# An antibody Fv at the surface of flagellar protein FliT

The starting design was an Fv modelled against FliT from Pseudomonadota, lying across its helices and a connecting loop.

Target: MSESSLLAELTLLETQLRDLSSAQSFEGLLSLLNAKHDFIHDLDVSIMNDDEKQAFISFSQTHYDVMLSIKAIREETLEELKGRSSAKKKVRQYKGVQNSAG

Starting design: VH: QVQLKESGPGLVQPSQTLSLTCTVSGFSLTKYAVNWVRQATGRGLEWMGGVSGSGTTRYNSALKSRLTITRDTSKSQVFLKMHSLQSEDTATYYCARNGFFGFGFPGEIDAWGQGTTVTVSS VL: DIQMTQSPASLSASLGETVTIECRASEDISNFLAWYQQKPGKSPQLLIYNAKYLETGVPSRFSGSGSGTQYSLKINSLQSEDVASYFCQHTFFAPRTFGGGTKLELK

Computed backbone of the complex, before any changes:
């Protein structure tokens, strides 16, 4: 029975998202979401049974919560850099020199 | 930057087959789904179908019998082929990318092409 | 398939007014709802995703609300650049259908 495979995968993915979010592991969240990109994009609710639909709904809420957290962190970082436009330019020049060993 | 551009014939005759090309840049077709959406003059937007980053296709059931979506990931192109054109197929055709990561869950469109107008005229 | 019903089909308002556009889904879409703005002669652009979150660069005078089957787009203090057609779309499962649209014009 393949029902347990999809249900288990949705449940596991949601648990992984929650664990990484609680640990504030944003690089881990990004890595997981990139690794699961095709799985997420290829979900087909029309072939899901009721248990799988409920897992999909729960996963989707958790996924959006995680994405909003990541977006909020990115926007806070961007606003700090905008508020330091001179400092932002100098920080990039400073880091660019360190990273431009090519 | 993310860009999508539709190309194809502007005028076709009834019963002919429409062939459109969507050329993308700034992202990989293996990472993002691309959709075809059309808009007839004075009508709303109609989702036609799409192809996911994994290559899976989905179609609007009303169009499925005459619609084929394919892609060439090495050329960054997505193709639409629709048979048996009728006058109600006159529309502007858009290709459009589903969002990834931070700007939308799969299903939301975060980038649109400029559109190409197709007129089906006898 | 989930059907999206949008109202009104057209709307005239004055600069500075607050306008509200409604979108109703034929079944619960659990906030999987996007709003798009299409200015005359242009392609649509994403305004709001997940029912209430503004896309980057969208002015804060736009807001989305709702849950279940009923959703709204609100424009506070209408500006001339807000003249456009507005569309909702459910983003739940395919087919991800659009509402019929609302054409917003200035009085």
């Amino acid at each position: 029975m393949s029902e347990s495979s999809l249900l288990a995968e949705l449940t596991l993915l949601e648990t992984q998202l929650r664990d990484l979010s609680s640990a504030q592991s944003f690089e881990g969240l990004l890595s997981l979401l990139n690794a699961k990109h095709d799985f997420i994009h290829d979900l087909d609710v029309s072939i899901m049974n009721d248990d799988e639909k409920q897992a999909f709904i729960s996963f989707s809420q958790t996924h959006y919560d995680v994405m909003l957290s990541i977006k909020a962190i990115r926007e806070e970082t961007l606003e700090e850099l905008k508020g330091r436009s001179s400092a932002k330019k100098k920080v990039r020049q400073y880091k660019g020199v360190q990273n431009s060993a090519g | 930057q993310v860009q999508l551009k539709e190309s194809g014939p502007g005028l076709v005759q009834p019963s002919q087959t429409l062939s459109l090309t969507c050329t993308v840049s700034g992202f990989s077709l293996t990472k993002y789904a691309v959709n075809w959406v059309r808009q007839a003059t004075g009508r709303g937007l109609e989702w036609m179908g799409g192809v996911s980053g994994s290559g899976t296709t989905r179609y609007n059931s009303a169009l499925k019998s005459r619609l084929t979506i394919t892609r060439d990931t090495s050329k960054s192109q997505v193709f639409l082929k629709m048979h048996s054109l009728q006058s109600e197929d006159t529309a502007t055709y858009y290709c459009a990318r589903n969002g990834f990561f931070g700007f939308g869950f799969p299903g939301e469109i975060d980038a649109w092409g400029q559109g190409t107008t197709v007129t089906v005229s006898s | 398939d989930i059907q999206m019903t949008q109202s009104p089909a057209s709307l005239s308002a004055s600069l500075g007014e607050t306008v509200t556009i409604e979108c109703r889904a034929s079944e619960d879409i659990s906030n999987f709802l996007a709003w798009y703005q299409q200015k005359p002669g242009k392609s649509p652009q994403l305004l709001i995703y997940n029912a209430k979150y503004l896309e980057t660069g969208v002015p804060s005078r736009f807001s989305g609300s709702g849950s279940g089957t009923q959703y709204s787009l609100k424009i506070n203090s209408l500006q001339s650049e807000d003249v456009a057609s507005y569309f909702c779309q459910h983003t739940f499962f395919a087919p991800r259908t659009f509402g019929g649209g609302t054409k917003l014009e200035l009085k």

Structures and outcomes alike were computed, not measured in an assay. Numbering is sequential along each chain. Binder residues carry HC (heavy chain) or LC (light chain); unlabelled residues belong to FliT.

The heavy chain's CDR-H2 faced the acidic Asp38, Asp42 and Asp44, while CDR-H3 reached Tyr64 and Met67. Light-chain aromatic rings lay against Val45, Phe56, Ile57, Tyr64 and Leu68. This design was the first template, the best so far from which each mutant was made.

## HC T56S/R58K/F103L

HC Thr56 grazed Asp42, HC Arg58 formed a salt bridge with Asp44, and HC Phe103 had no steady partner. With these changes, predicted binding fell below the template's. No reliable pose emerged. Lysine kept the charge but may have lacked arginine's reach.

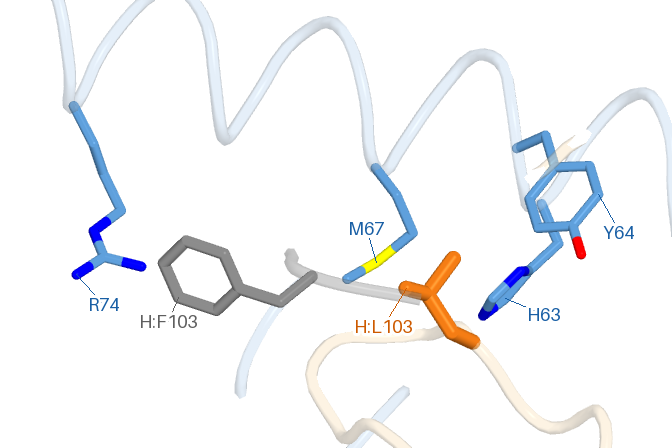
HC F103L overlaid on the template pose near Tyr64 and Met67, with the old side chain gray, the new orange and target residues blue. In every panel, a dashed line is a polar contact in that particular model; the description keeps to bonds found in a majority of the models.

## HC A33Q/G102Y/E108F

Of the three original residues, only HC Glu108 held a steady contact, a hydrogen bond to Tyr64. The changes weakened predicted binding. The mutant's placement was uncertain, but phenylalanine could not have kept that bond.

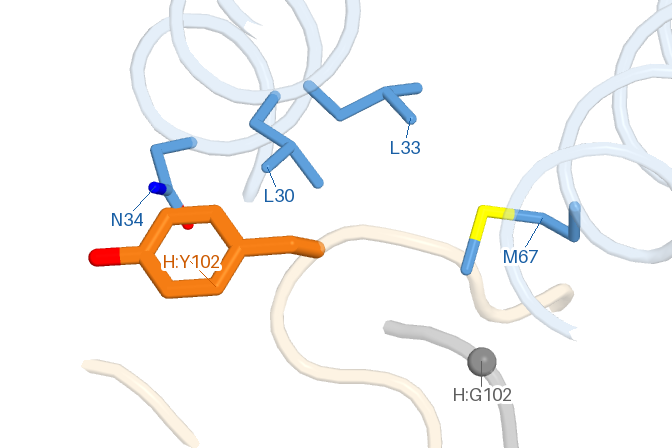
HC G102Y overlaid on the template pose near Leu33 and Met67.

## HC G53F/F103L and LC N50A

HC Gly53 brushed Asp38, HC Phe103 lacked a lasting contact, and LC Asn50 rested against Tyr64. This mutant was predicted to bind more weakly than the template. Its pose was unresolved; a ring replacing glycine may have crowded CDR-H2.

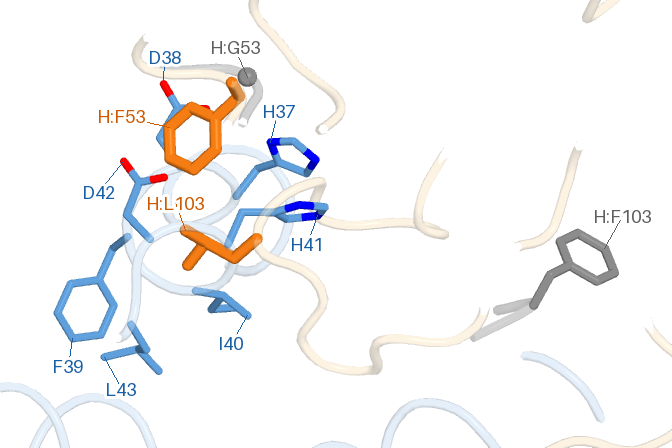
HC G53F/F103L overlaid on the template pose, with Asp38, His41 and Asp42.

## HC S52Y/F105N and LC T56Q

HC Ser52 hydrogen-bonded to Asp42, HC Phe105 had no regular partner, and LC Thr56 skimmed Lys71 and Glu75. Modelled binding moved downward, and no dependable pose remained. Tyrosine was perhaps too long to reproduce serine's bond.

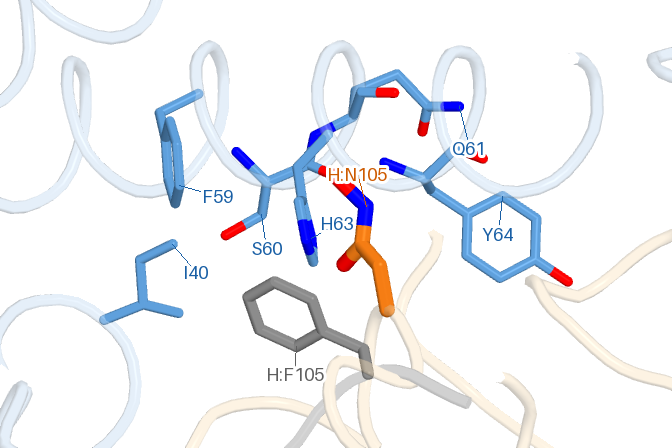
HC F105N with Phe59, Ser60 and His63.

## HC K31Q/R58Y and LC Y49E

HC Lys31 made a backbone hydrogen bond to His37, HC Arg58 paired with Asp44, and LC Tyr49 hydrogen-bonded to Lys71. The changes reduced predicted affinity. The geometry was uncertain, but losing positive charge near the aspartates was a plausible cost.

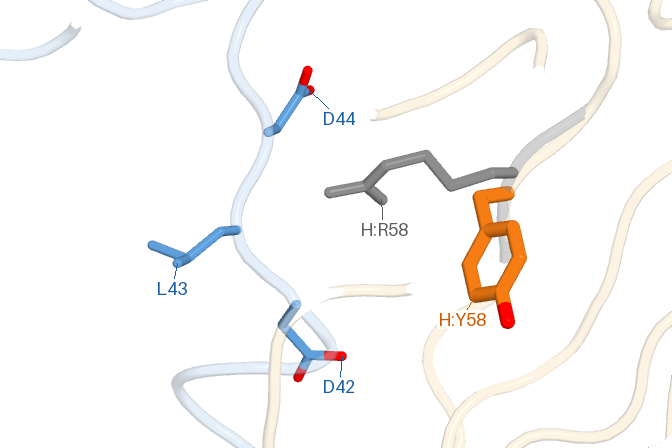
HC R58Y overlaid on the template pose beside Asp42 and Asp44.

## HC T30K/F103K and LC Y53N

Neither HC Thr30 nor HC Phe103 steadily touched FliT, whereas LC Tyr53 leaned on Leu68. The mutant was expected to bind less strongly than the template. It could not be placed reliably; asparagine probably offered leucine less nonpolar surface.

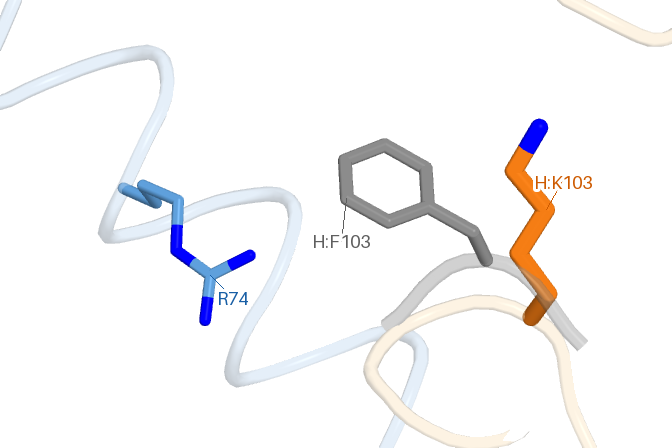
HC F103K with Arg74.

## HC S52T/F100P and LC F93M

HC Ser52 bonded to Asp42, HC Phe100 grazed His37 and His41, and LC Phe93 lay against Val45. Predicted binding rose sharply, and this mutant became the template.

HC Thr52 kept the hydrogen bond, HC Pro100 brushed Met67, and LC Met93 reached both Val45 and Ser46, while LC Phe32 left Tyr64. These modest differences hardly explained the gain. Proline may have favorably restrained CDR-H3, but no change was tested alone.

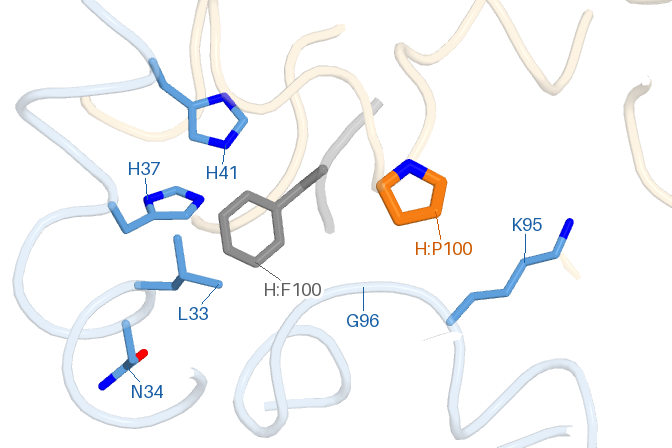
HC F100P with His37 and His41.

## HC R58G and LC F32S

HC Arg58 now hydrogen-bonded to the Asp42 backbone and touched Asp44; LC Phe32 covered Phe56 and Ser60. The changes greatly weakened predicted binding. No trustworthy pose resulted, though both replacements were presumably too small to maintain those contacts.

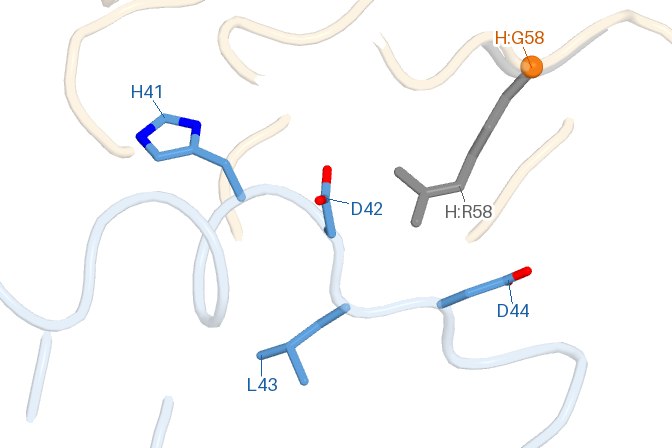
HC R58G overlaid on the template pose beside Asp42 and Asp44.

## HC R58L and LC F32W

Leucine replaced the arginine at Asp42 and Asp44, and tryptophan the ring on Phe56 and Ser60. This mutant was predicted to bind far more weakly than the template. Its orientation was unclear. Leucine's side chain could not hydrogen-bond, and tryptophan may have fitted poorly.

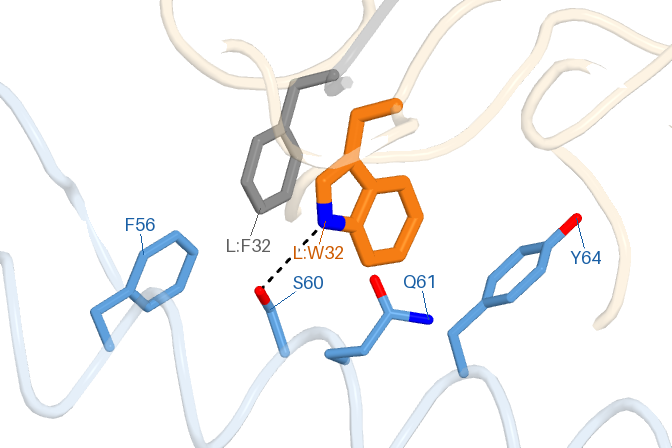
LC F32W with Phe56, Ser60 and Tyr64.

## HC T52V/S54D/F101I

HC Thr52 and HC Ser54 both hydrogen-bonded to Asp42, the latter also touching Asp38, and HC Phe101 met Met67. Computed binding dropped steeply, leaving no credible pose. Removing two hydroxyls while adding a carboxylate beside the aspartates probably contributed.

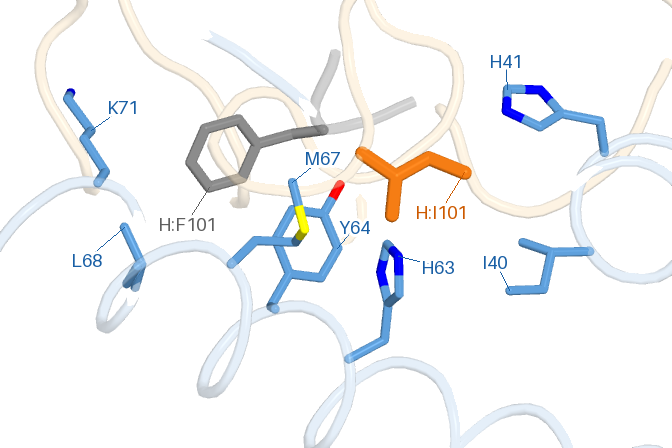
HC F101I overlaid on the template pose near Tyr64, Met67 and Leu68.

## HC F105I/E108Q and LC F32L

In this template HC Phe105 occupied a largely nonpolar patch formed by Ile40, Leu43, Phe56, Phe59, Ser60 and His63. HC Glu108 bonded to Tyr64, and LC Phe32 adjoined Phe56 and Ser60. The changes severely reduced predicted affinity. The pose was indeterminate, but aliphatic side chains may have covered the patch less fully than rings.

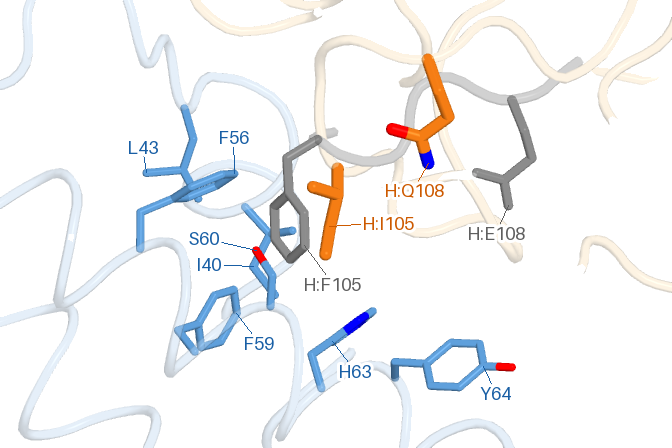
HC F105I/E108Q with Ile40, Phe56, Phe59 and Tyr64.

## HC T57I/P106S

HC Thr57 had no steady contact, and HC Pro106 rested on Tyr64. The mutant was predicted to bind far more strongly and became the template.

The pose shifted. HC Ile57 still lacked a partner, while HC Ser106 met Phe56. HC Lys31 gained a salt bridge to Asp38, HC Tyr32 settled against His37 and His41, and HC Phe103 now filled the nonpolar patch, although CDR-H2 lost some packing on Asp38 and Asp44. Removing proline may have let CDR-H3 rearrange, but the two changes were not separated.

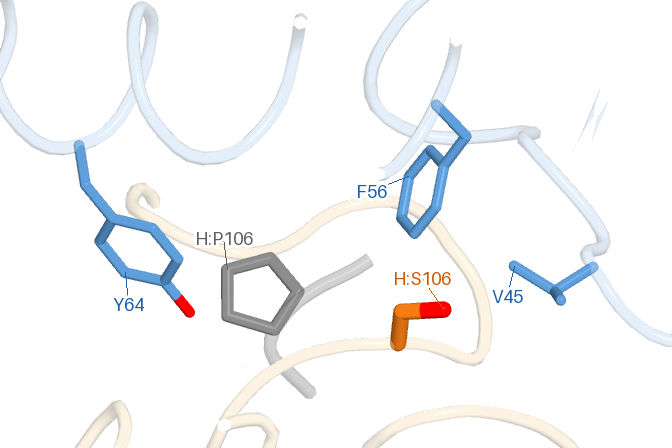
HC P106S with Val45, Phe56 and Tyr64.

## HC S54R/F101Q

HC Ser54 bonded to Asp42, and HC Phe101 spanned Tyr64, Met67 and Leu68. Predicted binding moved neither up nor down appreciably, so the template stayed. HC Arg54 lay against Asp38 and Asp42, and HC Gln101 retained Tyr64 and Met67. A new hydrogen bond from HC Thr56 to Asp42 may have offset those lost at HC Ser54 and HC Gly104.

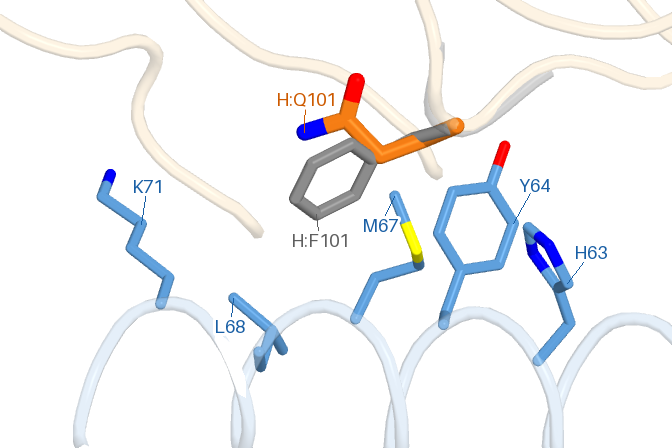
HC F101Q with Tyr64, Met67 and Leu68.

## HC G102R and LC S30R/Y49R

HC Gly102 skimmed Ile40, His41 and His63, LC Ser30 touched Ile57, and LC Tyr49 lay on Tyr64. The changes greatly weakened modelled binding. LC Arg30 added a hydrogen bond to Gln54, but LC Arg49 lost steady contact and HC Arg102 only grazed Asn99. The pose shifted, breaking CDR-H1 contacts with His37, perhaps because arginine could not fit glycine's space.

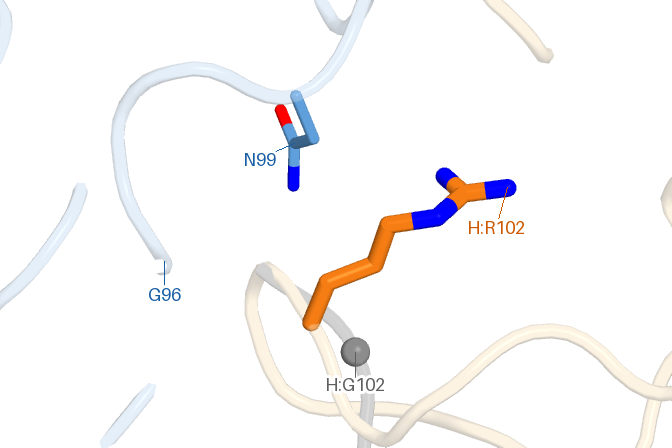
HC G102R with Gly96 and Asn99.

## HC T56K/G99Q/F103L

HC Thr56 lightly touched Asp42 and Asp44, HC Gly99 brushed His41, and HC Phe103 filled the nonpolar patch. This mutant was predicted to bind more weakly than the template.

HC Lys56 met Asp42, HC Gln99 had no steady partner, and HC Leu103 stayed in the patch without reaching Ile40, Leu43 or Tyr64. Incomplete filling, with the loss of the Asp38 salt bridge and HC Tyr32 contacts, probably outweighed new backbone hydrogen bonds.

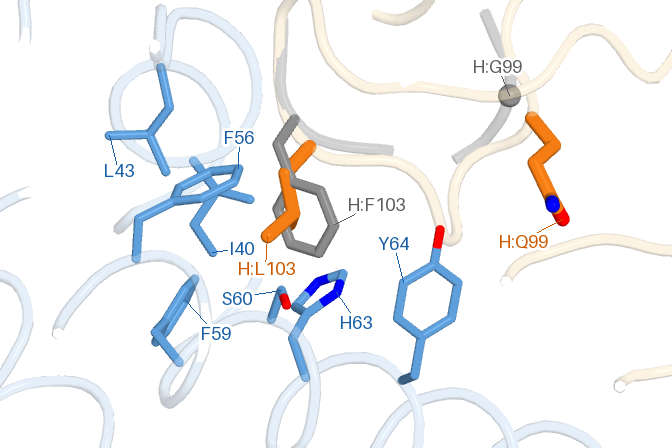
HC G99Q/F103L with Ile40, Leu43, Phe56 and Phe59.

## HC F101V/S106V

HC Phe101 covered Tyr64, Met67 and Leu68, and HC Ser106 touched Phe56. Predicted binding fell far below the template's. Both valines kept those partners, so local contacts did not explain the loss. The pose shifted, however, and CDR-H1 lost interactions with His37 and Asp38, suggesting that the branched side chains had reshaped CDR-H3.

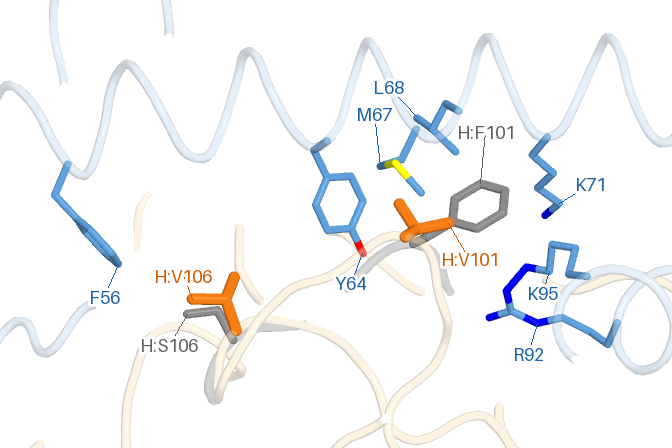
HC F101V/S106V with Phe56, Tyr64 and Met67, the template overlaid on the mutant's pose.

## What the predictions favored

The best design carried HC S52T/T57I/F100P/P106S and LC F93M. Its interface was confidently modelled, and its predicted binding far exceeded that of the start.

Final design: VH: QVQLKESGPGLVQPSQTLSLTCTVSGFSLTKYAVNWVRQATGRGLEWMGGVTGSGTIRYNSALKSRLTITRDTSKSQVFLKMHSLQSEDTATYYCARNGPFGFGFSGEIDAWGQGTTVTVSS VL: DIQMTQSPASLSASLGETVTIECRASEDISNFLAWYQQKPGKSPQLLIYNAKYLETGVPSRFSGSGSGTQYSLKINSLQSEDVASYFCQHTFMAPRTFGGGTKLELK

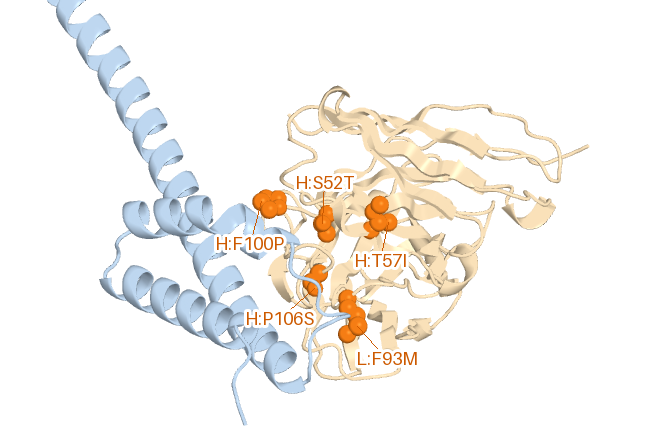
The final complex, with FliT pale blue, the binder pale orange and changed side chains as orange spheres.

The predictions favored a large aromatic side chain in the patch around Ile40, Phe56 and Phe59, finally supplied by HC Phe103. Nonpolar contacts from LC Phe32, LC Tyr49, LC Tyr53, LC Phe92 and LC Met93 flanked it, and HC Glu108 hydrogen-bonded to Tyr64. Along the acidic stretch they favored cations and hydroxyls: HC Lys31 for Asp38, HC Thr52 and HC Ser54 for Asp42, and HC Arg58 for Asp44.

Loop shape also appeared to matter. With HC Pro100, HC Gly102 and HC Ser106, the CDR-H3 backbone hydrogen-bonded to His41 and Leu43. HC S54R/F101Q was tolerated, but the predictions disfavored mutants that replaced HC Arg58 or LC Phe32, put acid beside the aspartates, enlarged loop glycines or shrank the ring in the patch. Because every mutant combined changes, these preferences for individual positions remain inferences.